# A helical minibinder against an ImmA/IrrE family metallo-endopeptidase

A phenylalanine projects from a helix near the N-terminus of this *Lacticaseibacillus* ImmA/IrrE family metallo-endopeptidase, with two more close beside it. This aromatic patch and a loop near the C-terminus formed part of the site for a 65-residue minibinder. Nothing here was measured: every structure and outcome is a computed prediction.

Target sequence: MIDPKDDVPRTAQEWAFFMKFRYGTADPWKLVEILDIDLMWSNALGKDKLGRTGFLPDDKPFIILSSAIRDSPLRTRVLAHELGHAVMQNGVAAYYRTADHGYSKSEQQAESFCLTLLTELYNEETGHLPETIGDLQTMYGI

Starting binder: SLRERIAEAIEQLGALAEILGQYAEMARAGKPVSDRLVNNYINAFDGVLERLVSAVRRLAEEERQ

Predicted structure:
Amino acid sequence: MIDPKDDVPRTAQEWAFFMKFRYGTADPWKLVEILDIDLMWSNALGKDKLGRTGFLPDDKPFIILSSAIRDSPLRTRVLAHELGHAVMQNGVAAYYRTADHGYSKSEQQAESFCLTLLTELYNEETGHLPETIGDLQTMYGI
Amino acid sequence: SLRERIAEAIEQLGALAEILGQYAEMARAGKPVSDRLVNNYINAFDGVLERLVSAVRRLAEEERQ
């Protein structure tokens, strides 16, 4: 009778807005704590990989960030991207994403989540909305 | 509950409408607003609206019983 997908966001943009609305912040550093997502740093992610999202057998998400970006402004952008994977590919949300998703579709959704969340964060940190993508590039080292 | 979901969706739509209103003001003032940023919020609005409509329809069905 009740369709579980009626109770969860359906798009990456909706998910990102929902994070800010439900938890009171778009800051991904705070959101990983609120959501009880394990965050780790590693030198072993492989060449050119700055972050990774994984899931434990009980579907608990974890995020690994490259130690190379620990002191880089990119760390928040990379975390926002990986948080997108963690919230949209886990549990009920993952159930409703069809099995025919390709790698580029999943990454496109994570990119859309990241952009939308960072737009919210920009507003949260500066007191006004960004006008252009360039404002976000300047602020978060894109 | 359906009533709580409806109330939350209405609050979310209000917040999204305010954000879209700010972008409309920027565009009317001639500022170079990126379409991609605006479209992200339009997509969020559409998603919340769809969830609201679904919840309202379900509540109406339940109250007829």

Binder helix 1 lay across the target's Phe17, Phe21 and Leu129. A connecting loop ran alongside target residues 131 to 133, and helix 2 passed the target's Gln13 and Glu120. Each candidate was made from, and compared with, the best design so far, called the reference.

## The binder loop and its neighbours

The first candidate was V33H/N40Q. Binder Val33 had only grazed the target's Glu131, while Asn40 had packed and hydrogen-bonded against target Gln13. The pair was predicted to be severely damaging. No reliable complex emerged, so the cause remained uncertain, although glutamine's extra methylene could have misplaced the amide.

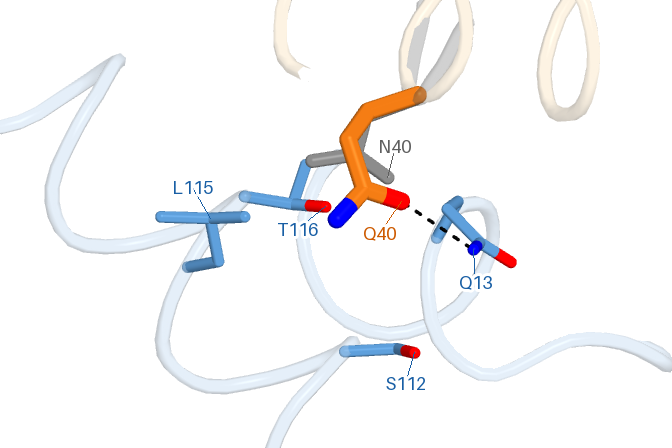
N40Q near target Gln13, Ser112, Leu115 and Thr116, with the old side chain gray, the new one orange and target residues blue. In every panel, a dashed line is a polar contact in that particular model; only those that persist from model to model count as bonds in the text.

E11S/L37W replaced Glu11, at the fringe of target Phe21, and Leu37, which nestled among target Pro130, Thr132 and Ile133. Predicted binding was greatly reduced, and the binder could not be placed with confidence. Tryptophan may have been too large for the space leucine filled.

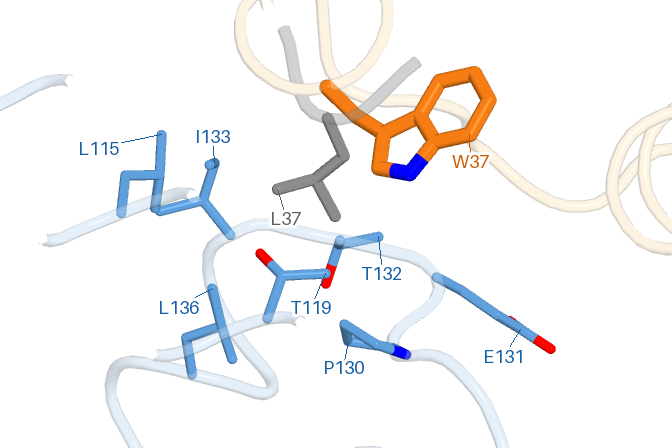
L37W laid onto the earlier pose, near target Leu115, Pro130, Thr132 and Ile133.

In M26L/V33Y, the outgoing Met26 had rested on target Leu129, and Val33 had brushed Glu131. This candidate was far inferior by the score. Leu26 met Glu131 instead, and Tyr33 remained peripheral. Binder Asn40 gained a hydrogen bond to target Thr116, but Lys31 lost its salt bridge to Glu131 and Ser34 its packing on Thr132, suggesting a loosened loop.

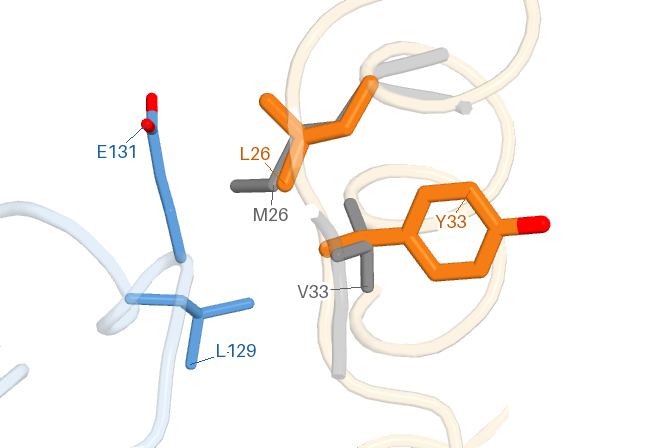
M26L/V33Y beside target Leu129 and Glu131.

## Along the two helices

L16K/E50Y altered Leu16, which lay against target Phe17, and Glu50, which formed a salt bridge with target Arg10. The candidate was expected to be a weaker binder. Both new side chains kept those partners, but tyrosine offered only packing, and lysine brought a charge toward a nonpolar surface. Either could have contributed, as could the lost bridge between binder Glu8 and target Arg22, despite some new packing elsewhere.

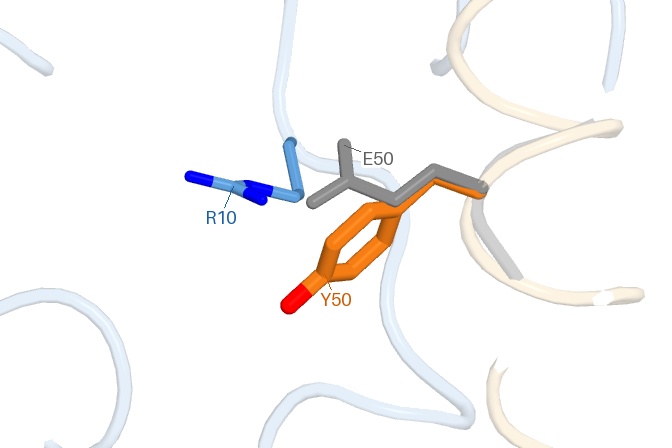
E50Y beside target Arg10.

Y23F/N43G concerned Tyr23, which leaned on target Leu129 and hydrogen-bonded to the Pro130 backbone, and Asn43, which contacted target Gln13. Predicted binding fell sharply, with no dependable binding mode. Phenylalanine lacks the bonding hydroxyl and glycine tends to destabilize helices, so both edits were plausible causes.

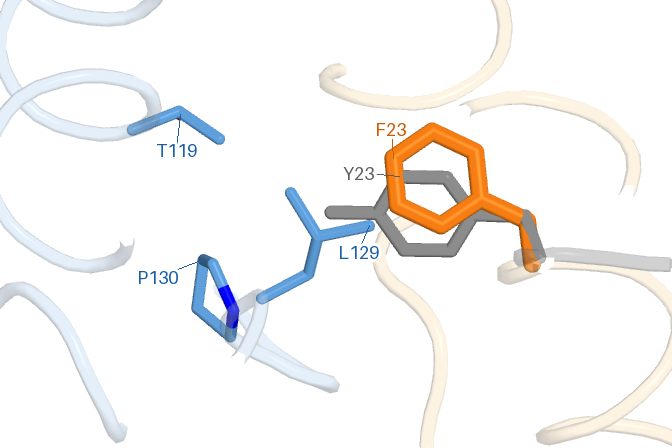
Y23F laid onto the earlier pose, near target Thr119, Leu129 and Pro130.

Q12E/P32T exchanged Gln12, which lay on target Phe17 and Phe21, and Pro32, at the edge of target Glu131 and Thr132. It proved much inferior by the score, and its placement was uncertain. A carboxylate would probably be costly to bury against aromatic rings, and losing proline may have made the loop more flexible.

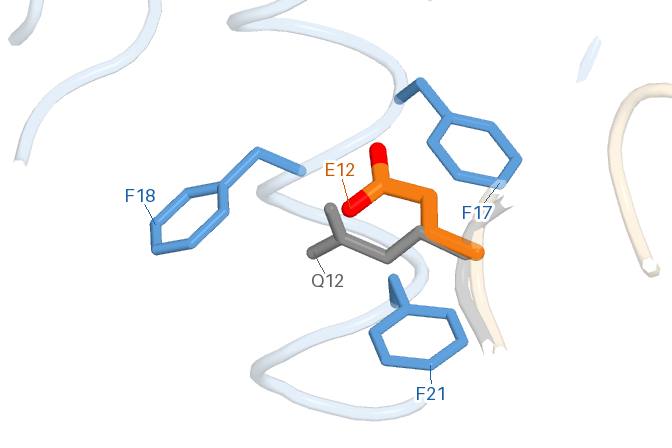
Q12E laid onto the earlier pose, facing target Phe17, Phe18 and Phe21.

L16M/Q22G changed Leu16, a partner of target Phe17, and Gln22, a partner of target Leu129. A much weaker binder was expected, and no trustworthy complex was obtained. Methionine preserved hydrophobicity, so glycine, which removed a contact and could weaken helix 1, was the likelier though unproven cause.

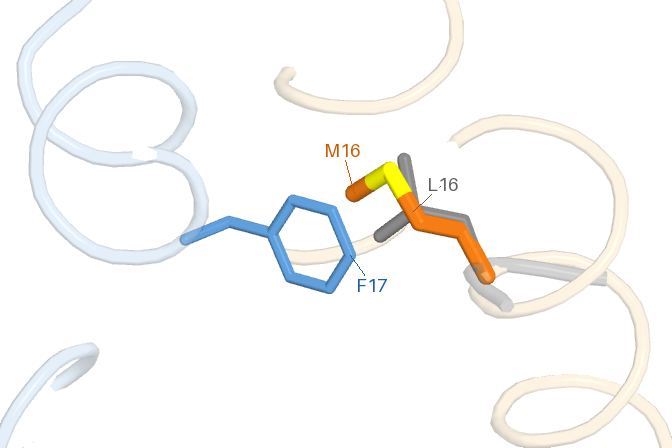
L16M laid onto the earlier pose, beside target Phe17.

E11Y/V33M involved two marginal contacts, those of Glu11 with target Phe21 and Val33 with target Glu131. The edits were predicted to be highly damaging, leaving the binding mode unresolved. Such light contacts did not explain the result.

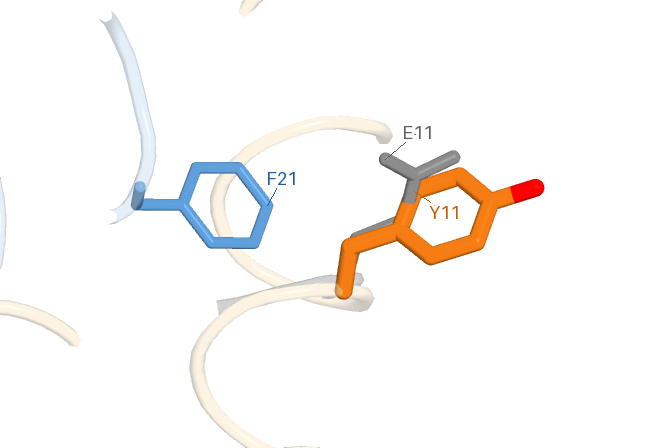
E11Y laid onto the earlier pose, beside target Phe21.

## The aromatic patch and helix 2

Q12Y/E50Q replaced Gln12, over target Phe17 and Phe21, and Glu50, paired with target Arg10. Predicted binding was markedly reduced. The binder adopted a different pose, with Tyr12 against target Arg52 and Phe62 and Gln50 lacking a steady partner. A rigid ring may have fitted the original patch poorly.

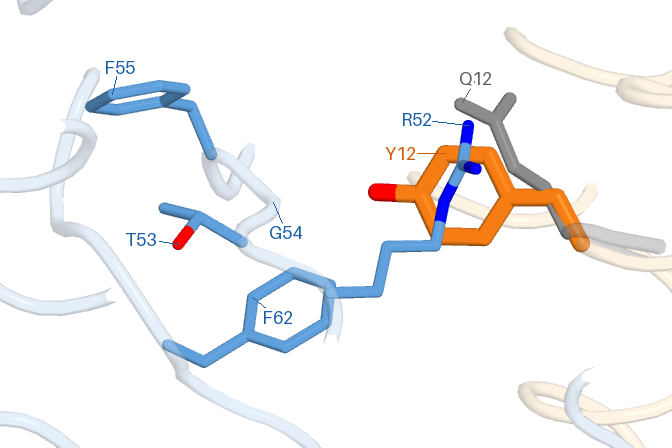
Q12Y with the old binder laid onto the new pose, near target Arg52, Phe55 and Phe62.

K31E/L37V edited Lys31, salt-bridged to target Glu131, and Leu37, seated among target Pro130, Thr132 and Ile133. The candidate was expected to bind far more weakly, and no convincing complex was found. Glutamate would presumably repel Glu131, while the shorter valine might leave a gap.

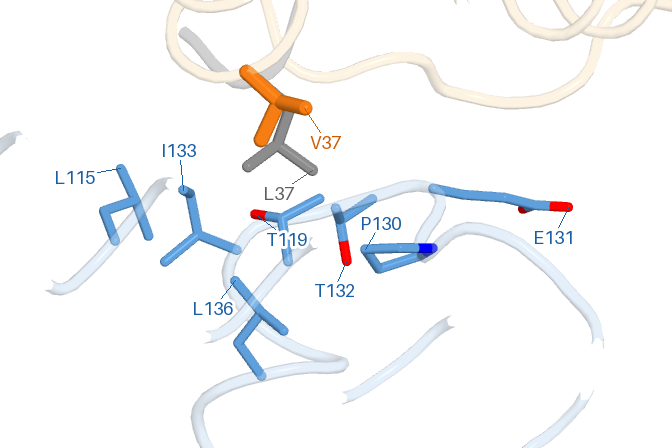
L37V laid onto the earlier pose, near target Leu115, Pro130, Thr132 and Ile133.

Before R5I/Y41H, Arg5 formed a salt bridge with target Asp7, and Tyr41 touched target Thr119 and hydrogen-bonded to Glu120. The combination was predicted to be very damaging, and the binder's position became doubtful. Isoleucine could not keep the bridge, and histidine was probably too short to stand in for tyrosine.

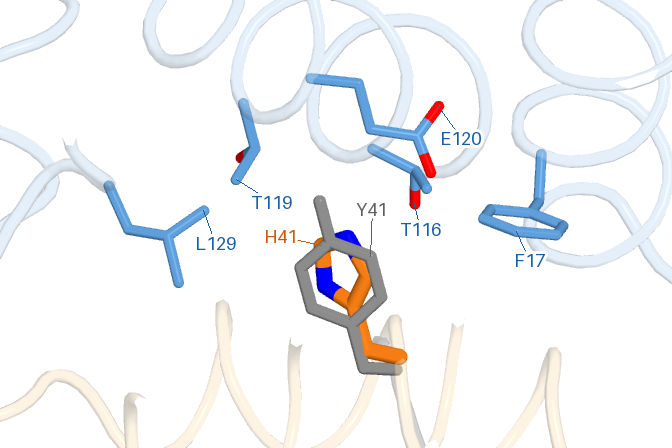
Y41H near target Phe17, Thr119 and Glu120.

Q12M/I19V substituted Gln12, on target Phe17 and Phe21, and Ile19, on target Leu129. Predicted binding was improved, and this candidate became the reference. Met12 reached Phe18 as well as the other two rings, and Val19 retained Leu129. Binder Ala15 and Tyr41 gained packing with Phe17, and Asn43 a hydrogen bond to target Thr11, although Arg5 lost Asp7. A flexible, nonpolar side chain plausibly suited the patch better than a charge or a ring, but valine's share could not be separated.

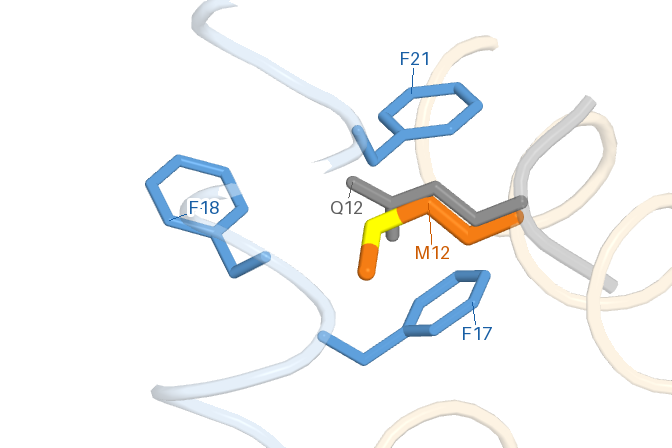
Q12M facing target Phe17, Phe18 and Phe21.

V19T/Y41W changed Val19, against target Leu129, and Tyr41, which now touched target Phe17 as well as Thr119 and Glu120. It was far inferior to the reference by the score. In an altered pose, Thr19 hydrogen-bonded to the backbone of the target's Trp41, and the binder's own Trp41 scarcely reached target Met40. Added polarity at position 19 and the loss of the tyrosine hydroxyl may both have disfavored the original site.

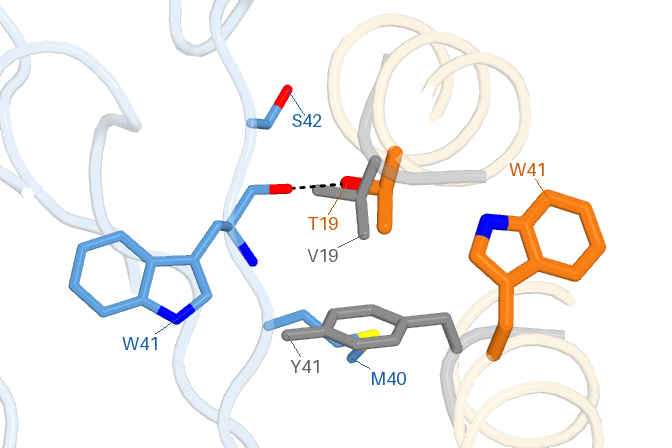
V19T/Y41W with the old binder laid onto the new pose, near target Met40, Trp41 and Ser42.

## The margins of the site

A15Q/R36K replaced Ala15, which touched target Phe17, and Arg36, which lay along target Leu115 and Ile133. The pair was predicted to be advantageous and was carried into the reference. Gln15 spanned both Phe17 and Phe21, and Lys36 kept arginine's partners, while binder Glu8 lost its bridge to target Arg22. Fuller coverage of the rings was a likely reason, though neither edit was tried alone.

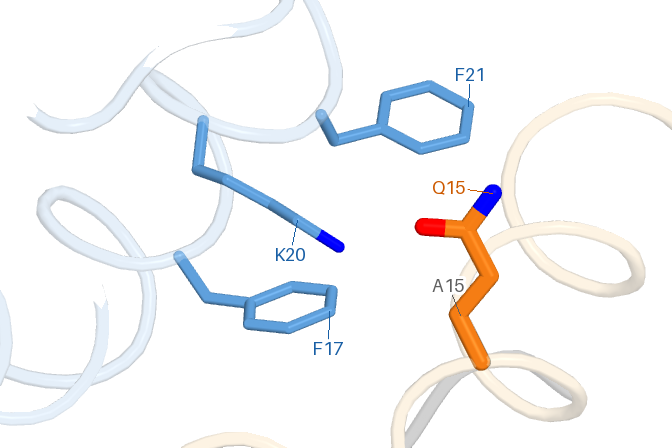
A15Q beside target Phe17, Lys20 and Phe21.

R5Q/P32D edited Arg5, by now only skimming target Asp6, and Pro32, on the outskirts of target Glu131 and Thr132. Predicted binding was essentially unchanged, so the reference stood. Both replacements stayed just as peripheral, which probably explained why they were tolerated.

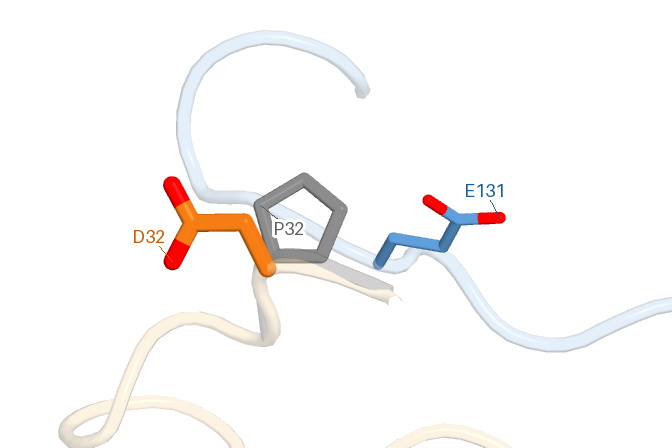
P32D near target Glu131.

In Y41W/E50L, the outgoing Tyr41 had contacted target Phe17, Thr119 and Glu120, whereas Glu50 by then only brushed target Val8. A far weaker binder was expected, with no credible placement. Tryptophan's bulk and missing hydroxyl were again plausible causes, although every edit of position 50 had also occurred in an inferior candidate.

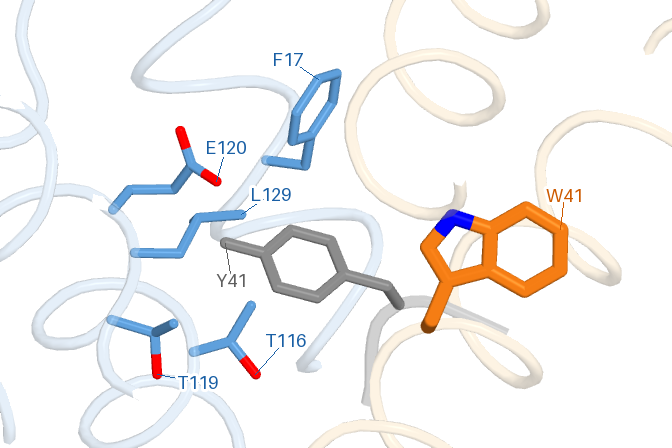
Y41W laid onto the earlier pose, near target Phe17, Thr119 and Glu120.

## What the target asks of a binder

The best design carried Q12M/A15Q/I19V/R36K. Its interface was confidently modelled, and its predicted binding was greatly improved over the start.

Final binder: SLRERIAEAIEMLGQLAEVLGQYAEMARAGKPVSDKLVNNYINAFDGVLERLVSAVRRLAEEERQ

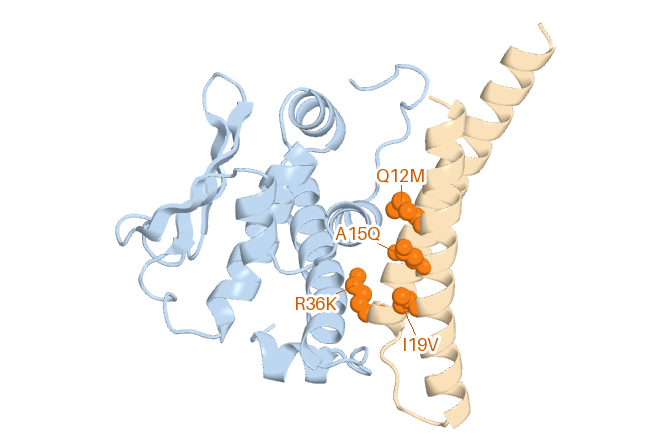
The whole final complex, with the target pale blue, the binder pale orange and side chains that differ from the start as orange spheres.

The predictions favored covering the target's Phe17, Phe18 and Phe21 with flexible, uncharged side chains: binder Met12, Gln15 and Leu16. Target Leu129 was served by a small aliphatic residue at 19 and by Tyr23, which also bonded to the Pro130 backbone. At the loop, the favored arrangement paired Lys31 with target Glu131, kept Ser34's hydrogen bonds to the target backbone and seated Leu37 against Pro130 and Ile133. On helix 2, it retained Asn40 at target Gln13, Tyr41 at Glu120 and Arg51 at Glu14.

Because edits came in pairs, the cautions are inferences. The predictions disfavored charge at binder positions 12 and 16, a ring at 12, an acid at 31, resizing Leu37, replacing Val33 or Tyr41, and glycine within the helices. Positions 5 and 32 accepted polar replacements, and the salt bridges to target Asp7 and Arg22 appeared dispensable.